The binder covers a largely helical surface of a type II toxin-antitoxin system RelE/ParE family toxin from Hyphomicrobiaceae. One part of this surface is rich in aspartate and glutamate, while the other presents alanines and leucines beside a short strand and a proline-bearing loop. All structures and outcomes described here are computed, and none rests on a binding measurement.

Target sequence: MSTKLPPLGPKSLRLTHKAEADFDDIIDYIDSEAGDDTAQRFADALDAELAKLALLGHGGVSREALSPGLRLTVFGNYSIYFRLTDDETIIVRILHGARDIAQIPFGDET

Starting design, a 92-residue minibinder: MSRRRIIRREARRLARQAVTELVRLLFEGDFERIEEIIEYYQEIVEIIREEGVGDDPRSRRIERLFDEIREAMDREDPRELAYEIFEEFFRA

Structure prediction before any mutation:
């Protein structure tokens, strides 16, 4: 793992359909548990984190064993699984950290 | 889902799209594309504002972003400003 950040070289940000659904499910859950204001603040914070992955080239840690090229970063209680191509940061899934991921397919890029 | 919640979700997604696209294009120096993208986003911001109930701070943040991007295009080294614009966008 490199301790040196790459030069600023921002990429496009894309969420897969499953990642968008993951995002919405998380916000709905927080709204039901802690109310609208808390859910909206979390949504803004999560969006900021996703944008940082695209713009600052955050690398996360490799999870190659789960799927080729897969990377992981943590935000609060959630794991953000993503890939980096030359042009894109692709958010693959956003999953609660306690979730059993052994059966989750990470190859869906759409 | 209520109409207000849908509009807020759309504004949030728009903000994420706008900041990442515009900051990237500013870094790359693609100024013609920036102007096209700002015009596109401005139309959407106005639709969200007209359809929303009450004031949405994300729409105002996006419009400030447009101003900052346009000012940065007139500077000699917009790449450093791109970085600052990104950080300030989420600080507010």
């Amino acid at each position: 793992m490199s301790t040196k950040l790459p030069p600023l070289g921002p990429k496009s940000l894309r969420l897969t359909h499953k990642a968008e659904a993951d995002f919405d499910d998380i916000i709905d859950y927080i709204d039901s548990e802690a109310g609208d204001d808390t859910a909206q603040r979390f949504a803004d914070a999560l969006d900021a984190e996703l944008a940082k992955l695209a713009l600052l080239g955050h690398g996360g840690v490799s999870r190659e064993a789960l799927s080729p090229g897969l990377r992981l970063t943590v935000f609060g209680n959630y794991s953000i699984y993503f890939r980096l191509t030359d042009d894109e940061t692709i958010i693959v899934r956003i999953l609660h950290g306690a979730r059993d991921i052994a059966q989750i397919p990470f190859g869906d890029e759409t | 889902m209520s109409r207000r919640r849908i509009i807020r979700r759309e504004a949030r997604r728009l903000a994420r799209q706008a900041v990442t696209e515009l900051v990237r294009l500013l870094f790359e120096g693609d100024f013609e594309r920036i102007e096209e993208i700002i015009e596109y986003y401005q139309e959407i911001v106005e639709i969200i504002r007209e359809e929303g109930v009450g004031d949405d701070p994300r729409s105002r943040r996006i419009e400030r972003l447009f101003d900052e991007i346009r000012e940065a295009m007139d500077r000699e080294d917009p790449r450093e400003l791109a970085y600052e614009i990104f950080e300030e966008f989420f600080r507010a």

Arginines along the binder's first helix face the acidic region, and later residues of that helix join the fourth helix over the nonpolar region. Each trial modifies the running best, initially the starting design, and is compared with it.

## Trial 1: R61K

R61K leaves predicted binding about the same and is not kept. Neither arginine nor lysine at this position in the binder's third helix holds a steady contact with the target, and the positive charge is conserved.

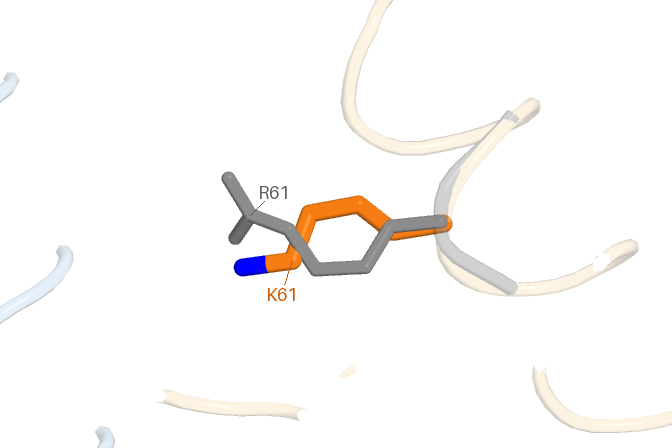
R61K, with the old side chain gray and the new one orange; target residues, blue in these close-ups, are too distant to be drawn here. Each close-up shows one of several predicted models, with close polar atoms joined by dashes; the text counts only contacts that most of the models share.

## Trial 2: R58Y

R58Y is predicted to boost binding. Binder Arg58, in the third helix, hydrogen-bonds to target Gln40 and forms a salt bridge with target Asp44. Tyrosine hydrogen-bonds to both and also rests against them, while binder Arg8 gains a hydrogen bond to Gln40. A ring that adds packing while preserving polar contacts may outweigh the lost charge pair. The change is carried forward.

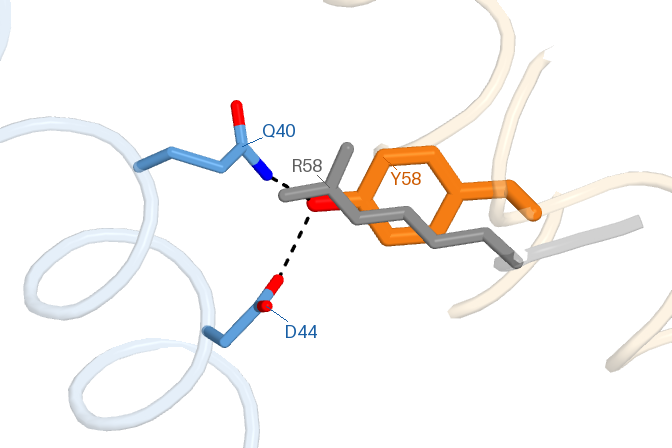
R58Y beside target Gln40 and Asp44.

## Trial 3: E87R

The change E87R is predicted to diminish binding and is discarded. This fourth-helix position has no lasting target contact with either side chain, and binder Arg5 even gains a salt bridge to target Asp36. The contacts do not explain the result.

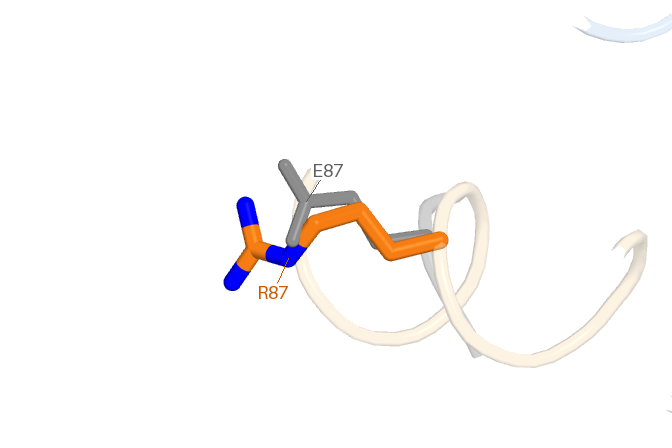
E87R, with no target residue near enough to be drawn.

## Trial 4: R9Q

With R9Q, predicted binding diminishes. Binder Arg9, in the first helix, lies against target Asp24 and pairs with the charges of Asp24 and Asp28, whereas glutamine only grazes target Gln40. New packing of binder Arg5 against target Asp31 apparently cannot replace these salt bridges, and Arg9 stays.

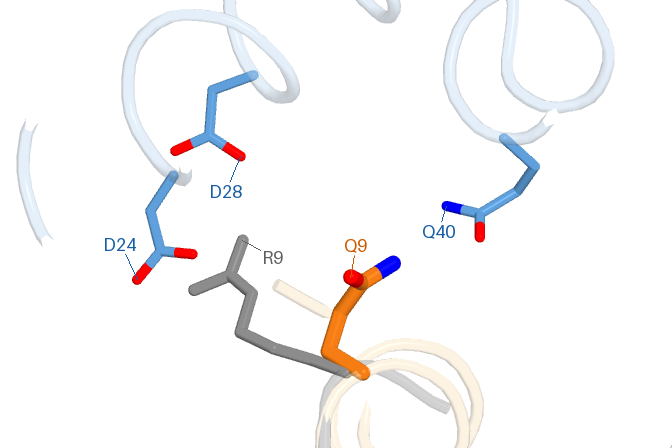
R9Q with target Asp24, Asp28 and Gln40.

## Trial 5: R12V

R12V is predicted to diminish binding sharply. From the first helix, binder Arg12 packs against target Phe23, Ala43 and Asp47 and forms salt bridges with Asp24 and Asp47. The valine variant cannot be placed reliably on the target, plausibly because a short, neutral side chain offers neither the reach nor the charge. It is dropped.

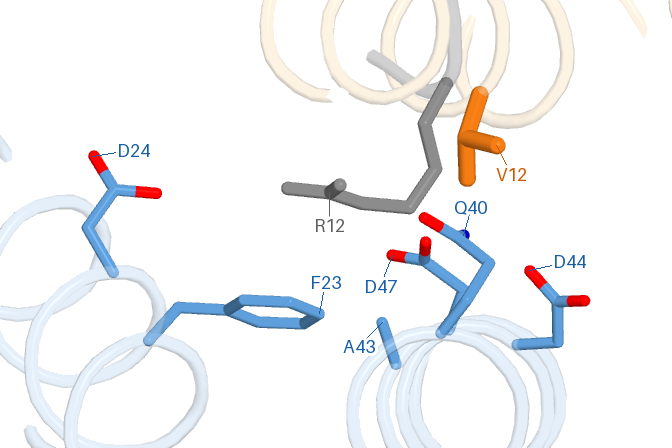
R12V among target residues including Phe23, Asp24, Ala43 and Asp47.

## Trial 6: F90M

Binding is predicted to diminish with F90M, so the running best stands. Binder Phe90, in the fourth helix, covers target Asp47, Ala48 and Ala51; methionine retains only Ala48. The smaller footprint may contribute in this design, although binder Tyr83 picks up a contact with target Pro10.

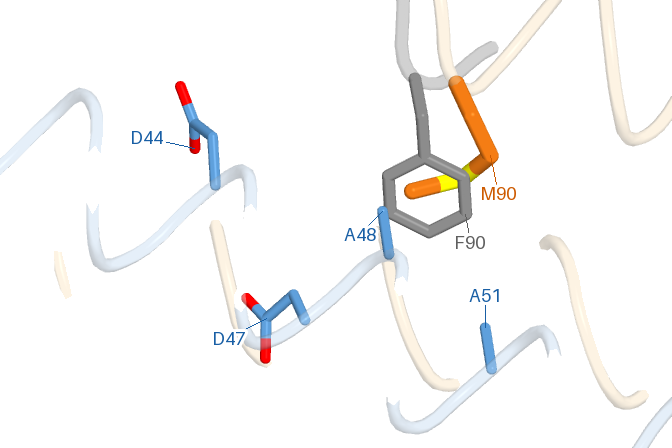
F90M facing target Asp44, Asp47, Ala48 and Ala51.

## Trial 7: R16K

R16K is predicted to diminish binding greatly and is rejected. Binder Arg16, midway along the first helix, lies against target Leu13, Leu15 and Asp47 and forms salt bridges with Glu20 and Asp47. Lysine preserves the charge, yet no dependable bound arrangement emerges. The site therefore seems to need arginine's longer reach or its flat guanidinium group, which can donate hydrogen bonds in several directions.

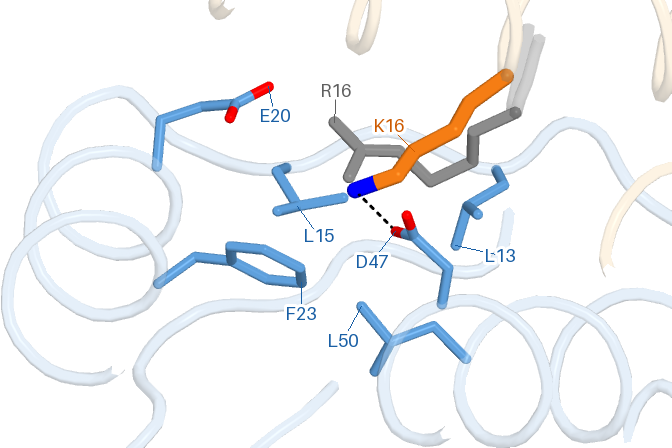
R16K with target residues including Leu13, Leu15, Glu20 and Asp47.

## Trial 8: R5I+R8F+F90L

Together, R5I+R8F+F90L are predicted to diminish binding severely. In the running best, binder Arg5 pairs with target Asp31, binder Arg8 engages target Asp36 and Gln40, and binder Phe90 sits over target Asp47, Ala48 and Ala51. The variant's position on the target is uncertain. Nonpolar side chains facing carboxylates are a plausible cause, but the individual effects cannot be separated. None of the changes is kept.

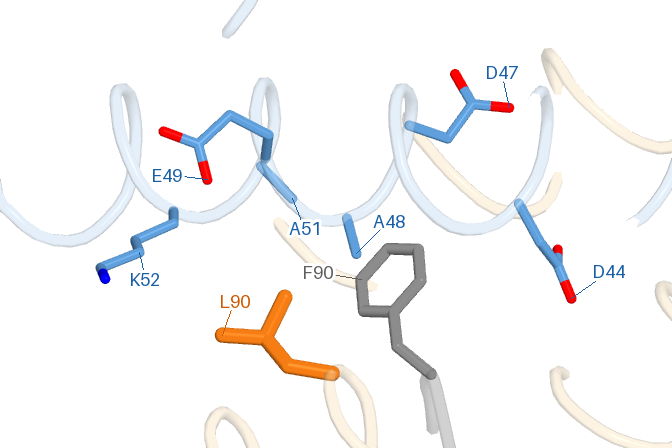
F90L near target residues including Asp47, Ala48 and Ala51.

## Trial 9: R9A+R24K+F90V

The combination R9A+R24K+F90V greatly diminishes predicted binding and is set aside. Binder Ala9 loses the salt bridges to target Asp24 and Asp28. Binder Lys24 stays against target Pro10 and Lys11 but trades a hydrogen bond to Ser12 for packing, and binder Val90 reaches only target Ala48. Elsewhere, binder Arg8 loses its hydrogen bond to target Gln40, and binder Arg12 leaves target Phe23. This trial alone cannot assign the loss to any one change.

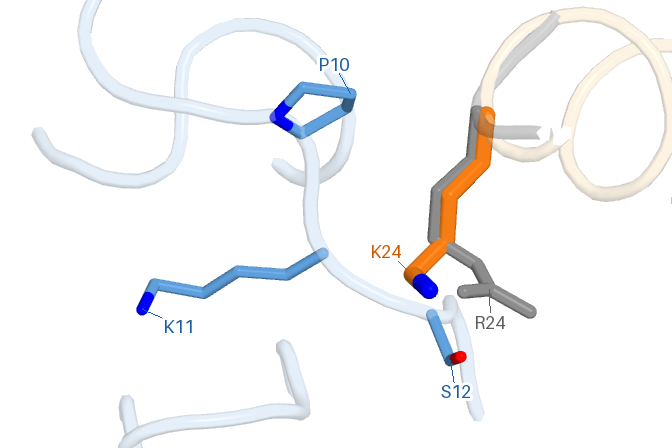
R24K beside target Pro10, Lys11 and Ser12.

## Trial 10: T20V

T20V is predicted to boost binding and enters the running best. Threonine and valine at this first-helix position both contact target Leu13 and Ala51. Valine has nearly the same shape, with a methyl in place of the hydroxyl, so the gain probably reflects a better match to nonpolar neighbors. It comes despite the loss of the hydrogen bond from binder Arg8 to target Gln40.

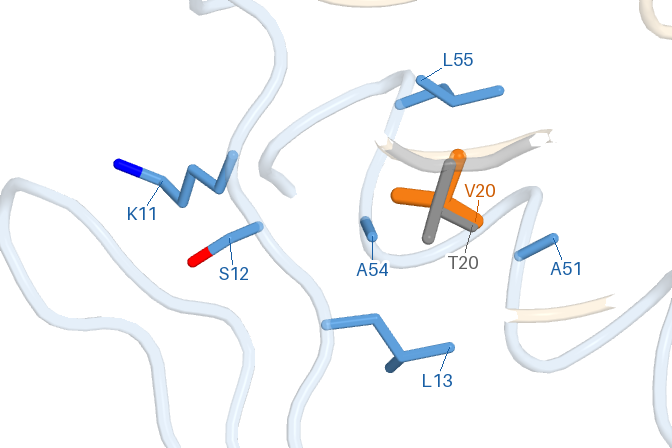
T20V among target residues including Leu13, Ala51 and Leu55.

## Trial 11: R24K+F27Y+F90V

A boost in binding is predicted for R24K+F27Y+F90V, and all three changes are carried forward. Binder Lys24 maintains packing with target Pro10 and Lys11, binder Tyr27 stays on Pro10, and binder Val90 keeps only target Ala48. The new contacts arise elsewhere: binder Arg5 pairs with target Asp36, binder Arg12 meets target Ala43, and binder Tyr83 hydrogen-bonds to the backbone of target Leu55. A salt bridge that binder Arg61 makes to target Asp44 in the preceding design disappears.

The interface may settle slightly differently, but no single change can be credited. R24K and F90V also appear in trial 9, so their accompanying changes evidently matter.

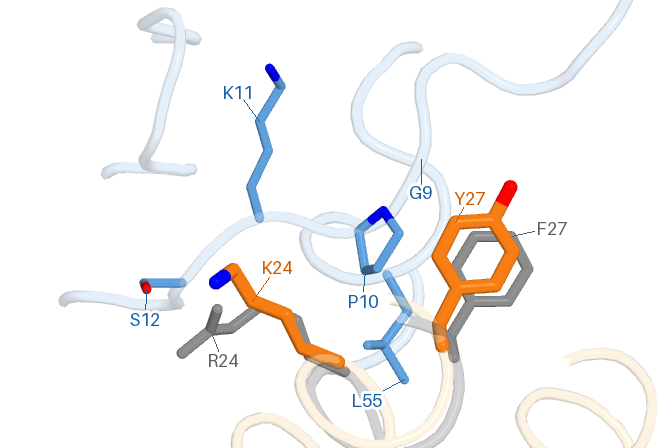
R24K+F27Y with target Gly9, Pro10, Lys11, Ser12 and Leu55.

## Trial 12: R9A

On its own, R9A is predicted to diminish binding and is not adopted. Alanine gives up the contacts with target Asp24 and Asp28, and binder Arg13 loses its salt bridge to target Glu20. Like R9Q, this suggests that the position needs a long, positive side chain, and it may account for part of the loss in trial 9.

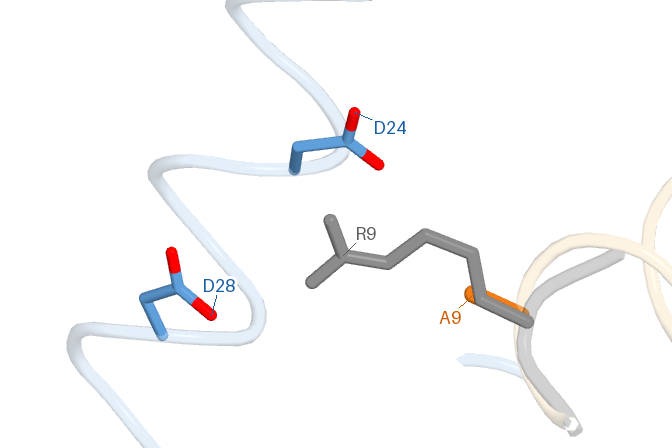
R9A opposite target Asp24 and Asp28.

## Trial 13: M1Y+R12V+Y83V

M1Y+R12V+Y83V is predicted to diminish binding markedly, leaving the running best unchanged. Binder Met1 only brushes target Asp28, but binder Arg12 engages target Phe23, Ala43 and Asp47, and binder Tyr83 holds target Leu55. The variant yields no trustworthy complex. R12V alone has a similar effect in trial 5 and could suffice here, so the roles of the other changes remain unknown.

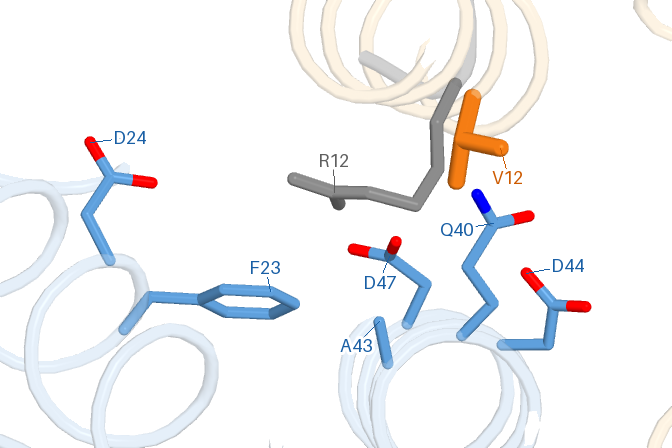
R12V near target residues including Phe23, Ala43 and Asp47.

## Trial 14: A15K

Predicted binding is essentially unaffected by A15K. Binder Ala15, in the first helix, has no persistent target contact, and lysine only skims target Asp44 and Asp47. A positive charge near the acidic surface seems to add little without a well-formed salt bridge. Ala15 is retained.

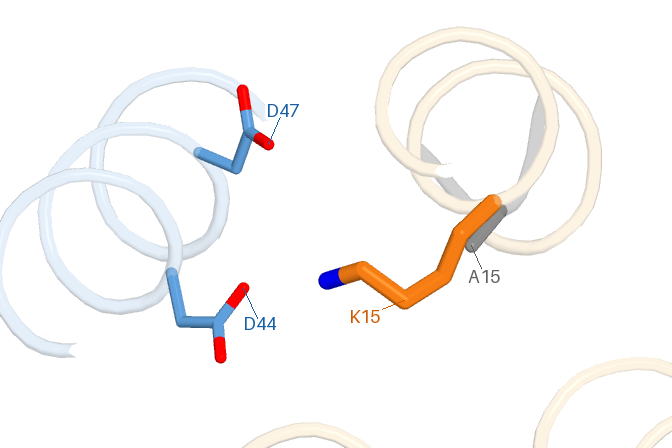
A15K with target Asp44 and Asp47.

## Trial 15: R16N+E28R+Y83Q

With R16N+E28R+Y83Q, predicted binding diminishes steeply, and the variant is discarded. The binder shifts on the target. Its Asn16 loses arginine's salt bridges and leucine packing, merely grazing target Asp47, Ala48 and Ala51. Binder Arg28, replacing a glutamate that brushes target Pro10, hydrogen-bonds to the target backbone at Pro10 and Asp86 and pairs with target Asp87, but approaches the like charge of target Lys11. Binder Gln83 leaves target Leu55 for Thr3, Lys4 and Leu5.

Binder Arg12 and Arg13 find new contacts with target Asp44 and Asp47, respectively, while binder Arg5 and Arg8 lose contacts with target Asp31, Asp36 and Gln40. The new interactions apparently fail to replace the original fit, though no one change is isolated.

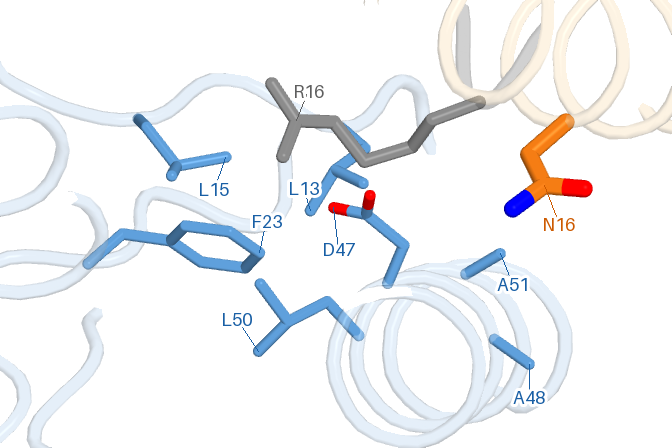
R16N among target residues including Leu13, Leu15, Asp47 and Ala51.

## Trial 16: Y83H

Y83H is predicted to diminish binding strongly. Binder Tyr83, in the fourth helix, rests on target Leu55 and hydrogen-bonds to its backbone. Histidine makes no stable contact, probably because it is too short to reach where the tyrosine hydroxyl does. Binder Arg5 also loses its salt bridge to target Asp36. Tyr83 remains.

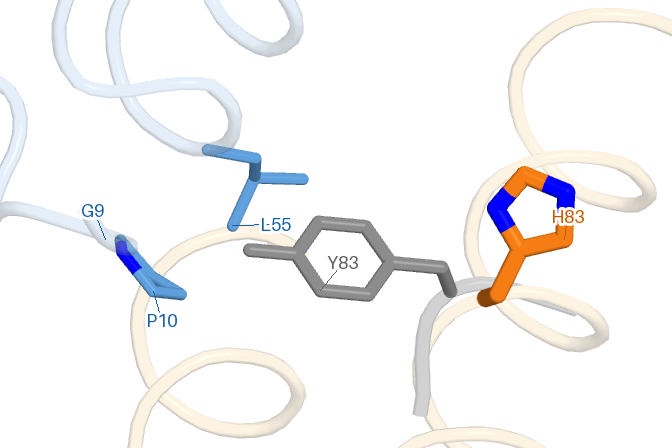
Y83H with target Gly9, Pro10 and Leu55.

## Trial 17: R13H

The change R13H greatly diminishes predicted binding and is not kept. Binder Arg13, in the first helix, forms salt bridges with target Glu20 and Asp24, whereas the shorter, mostly neutral histidine scarcely reaches Asp24. Binder Arg12 gains a hydrogen bond to target Gln40 but leaves Phe23, and binder Tyr83 detaches from target Leu55. Arg13 may thus help seat the whole interface.

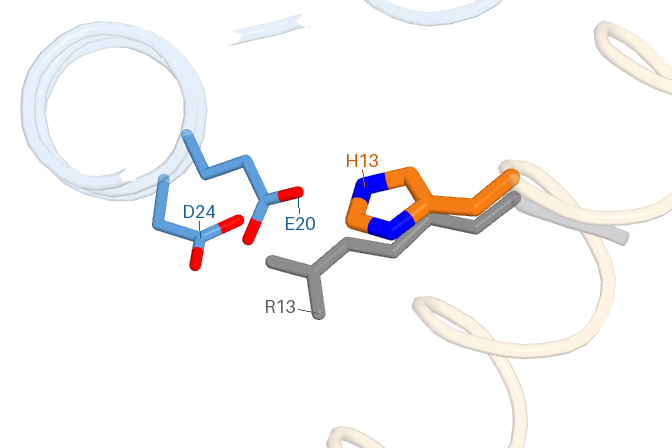
R13H opposite target Glu20 and Asp24.

## The resulting design

The overall best is the design from trial 11, which carries T20V+R24K+F27Y+R58Y+F90V. Together these changes are predicted to boost binding greatly over the start, and the interface is modelled with confidence.

Final sequence: MSRRRIIRREARRLARQAVVELVKLLYEGDFERIEEIIEYYQEIVEIIREEGVGDDPYSRRIERLFDEIREAMDREDPRELAYEIFEEFVRA

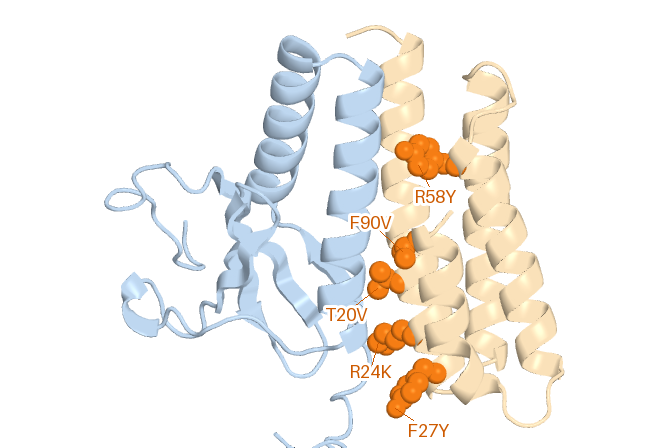
The final complex, with the target pale blue, the binder pale orange and side chains that differ from the start as orange spheres.

The predictions favor a row of binder arginines along the target's acidic surface. Arg12 and Arg16 combine salt bridges with packing, and Arg13 spans target Glu20 and Asp24; the replacements tried at these positions are all very costly. Binder Arg9 also contributes, while Arg5 and Arg8 extend the row but are not tested individually.

Beyond this row, the predictions favor a small nonpolar residue at binder position 20 and tyrosines that both pack and hydrogen-bond: Tyr58 toward target Gln40 and Asp44, and Tyr83 toward target Leu55. Binder Val23 and Phe86 complete the nonpolar contact but are never varied, and Lys24, Tyr27 and Val90 are supported only as a set. The changes to avoid, on these predictions, are shortening or neutralizing the central arginines, even a swap to lysine at position 16, and shortening Tyr83. Extra positive charge without a well-placed partner brings no predicted benefit.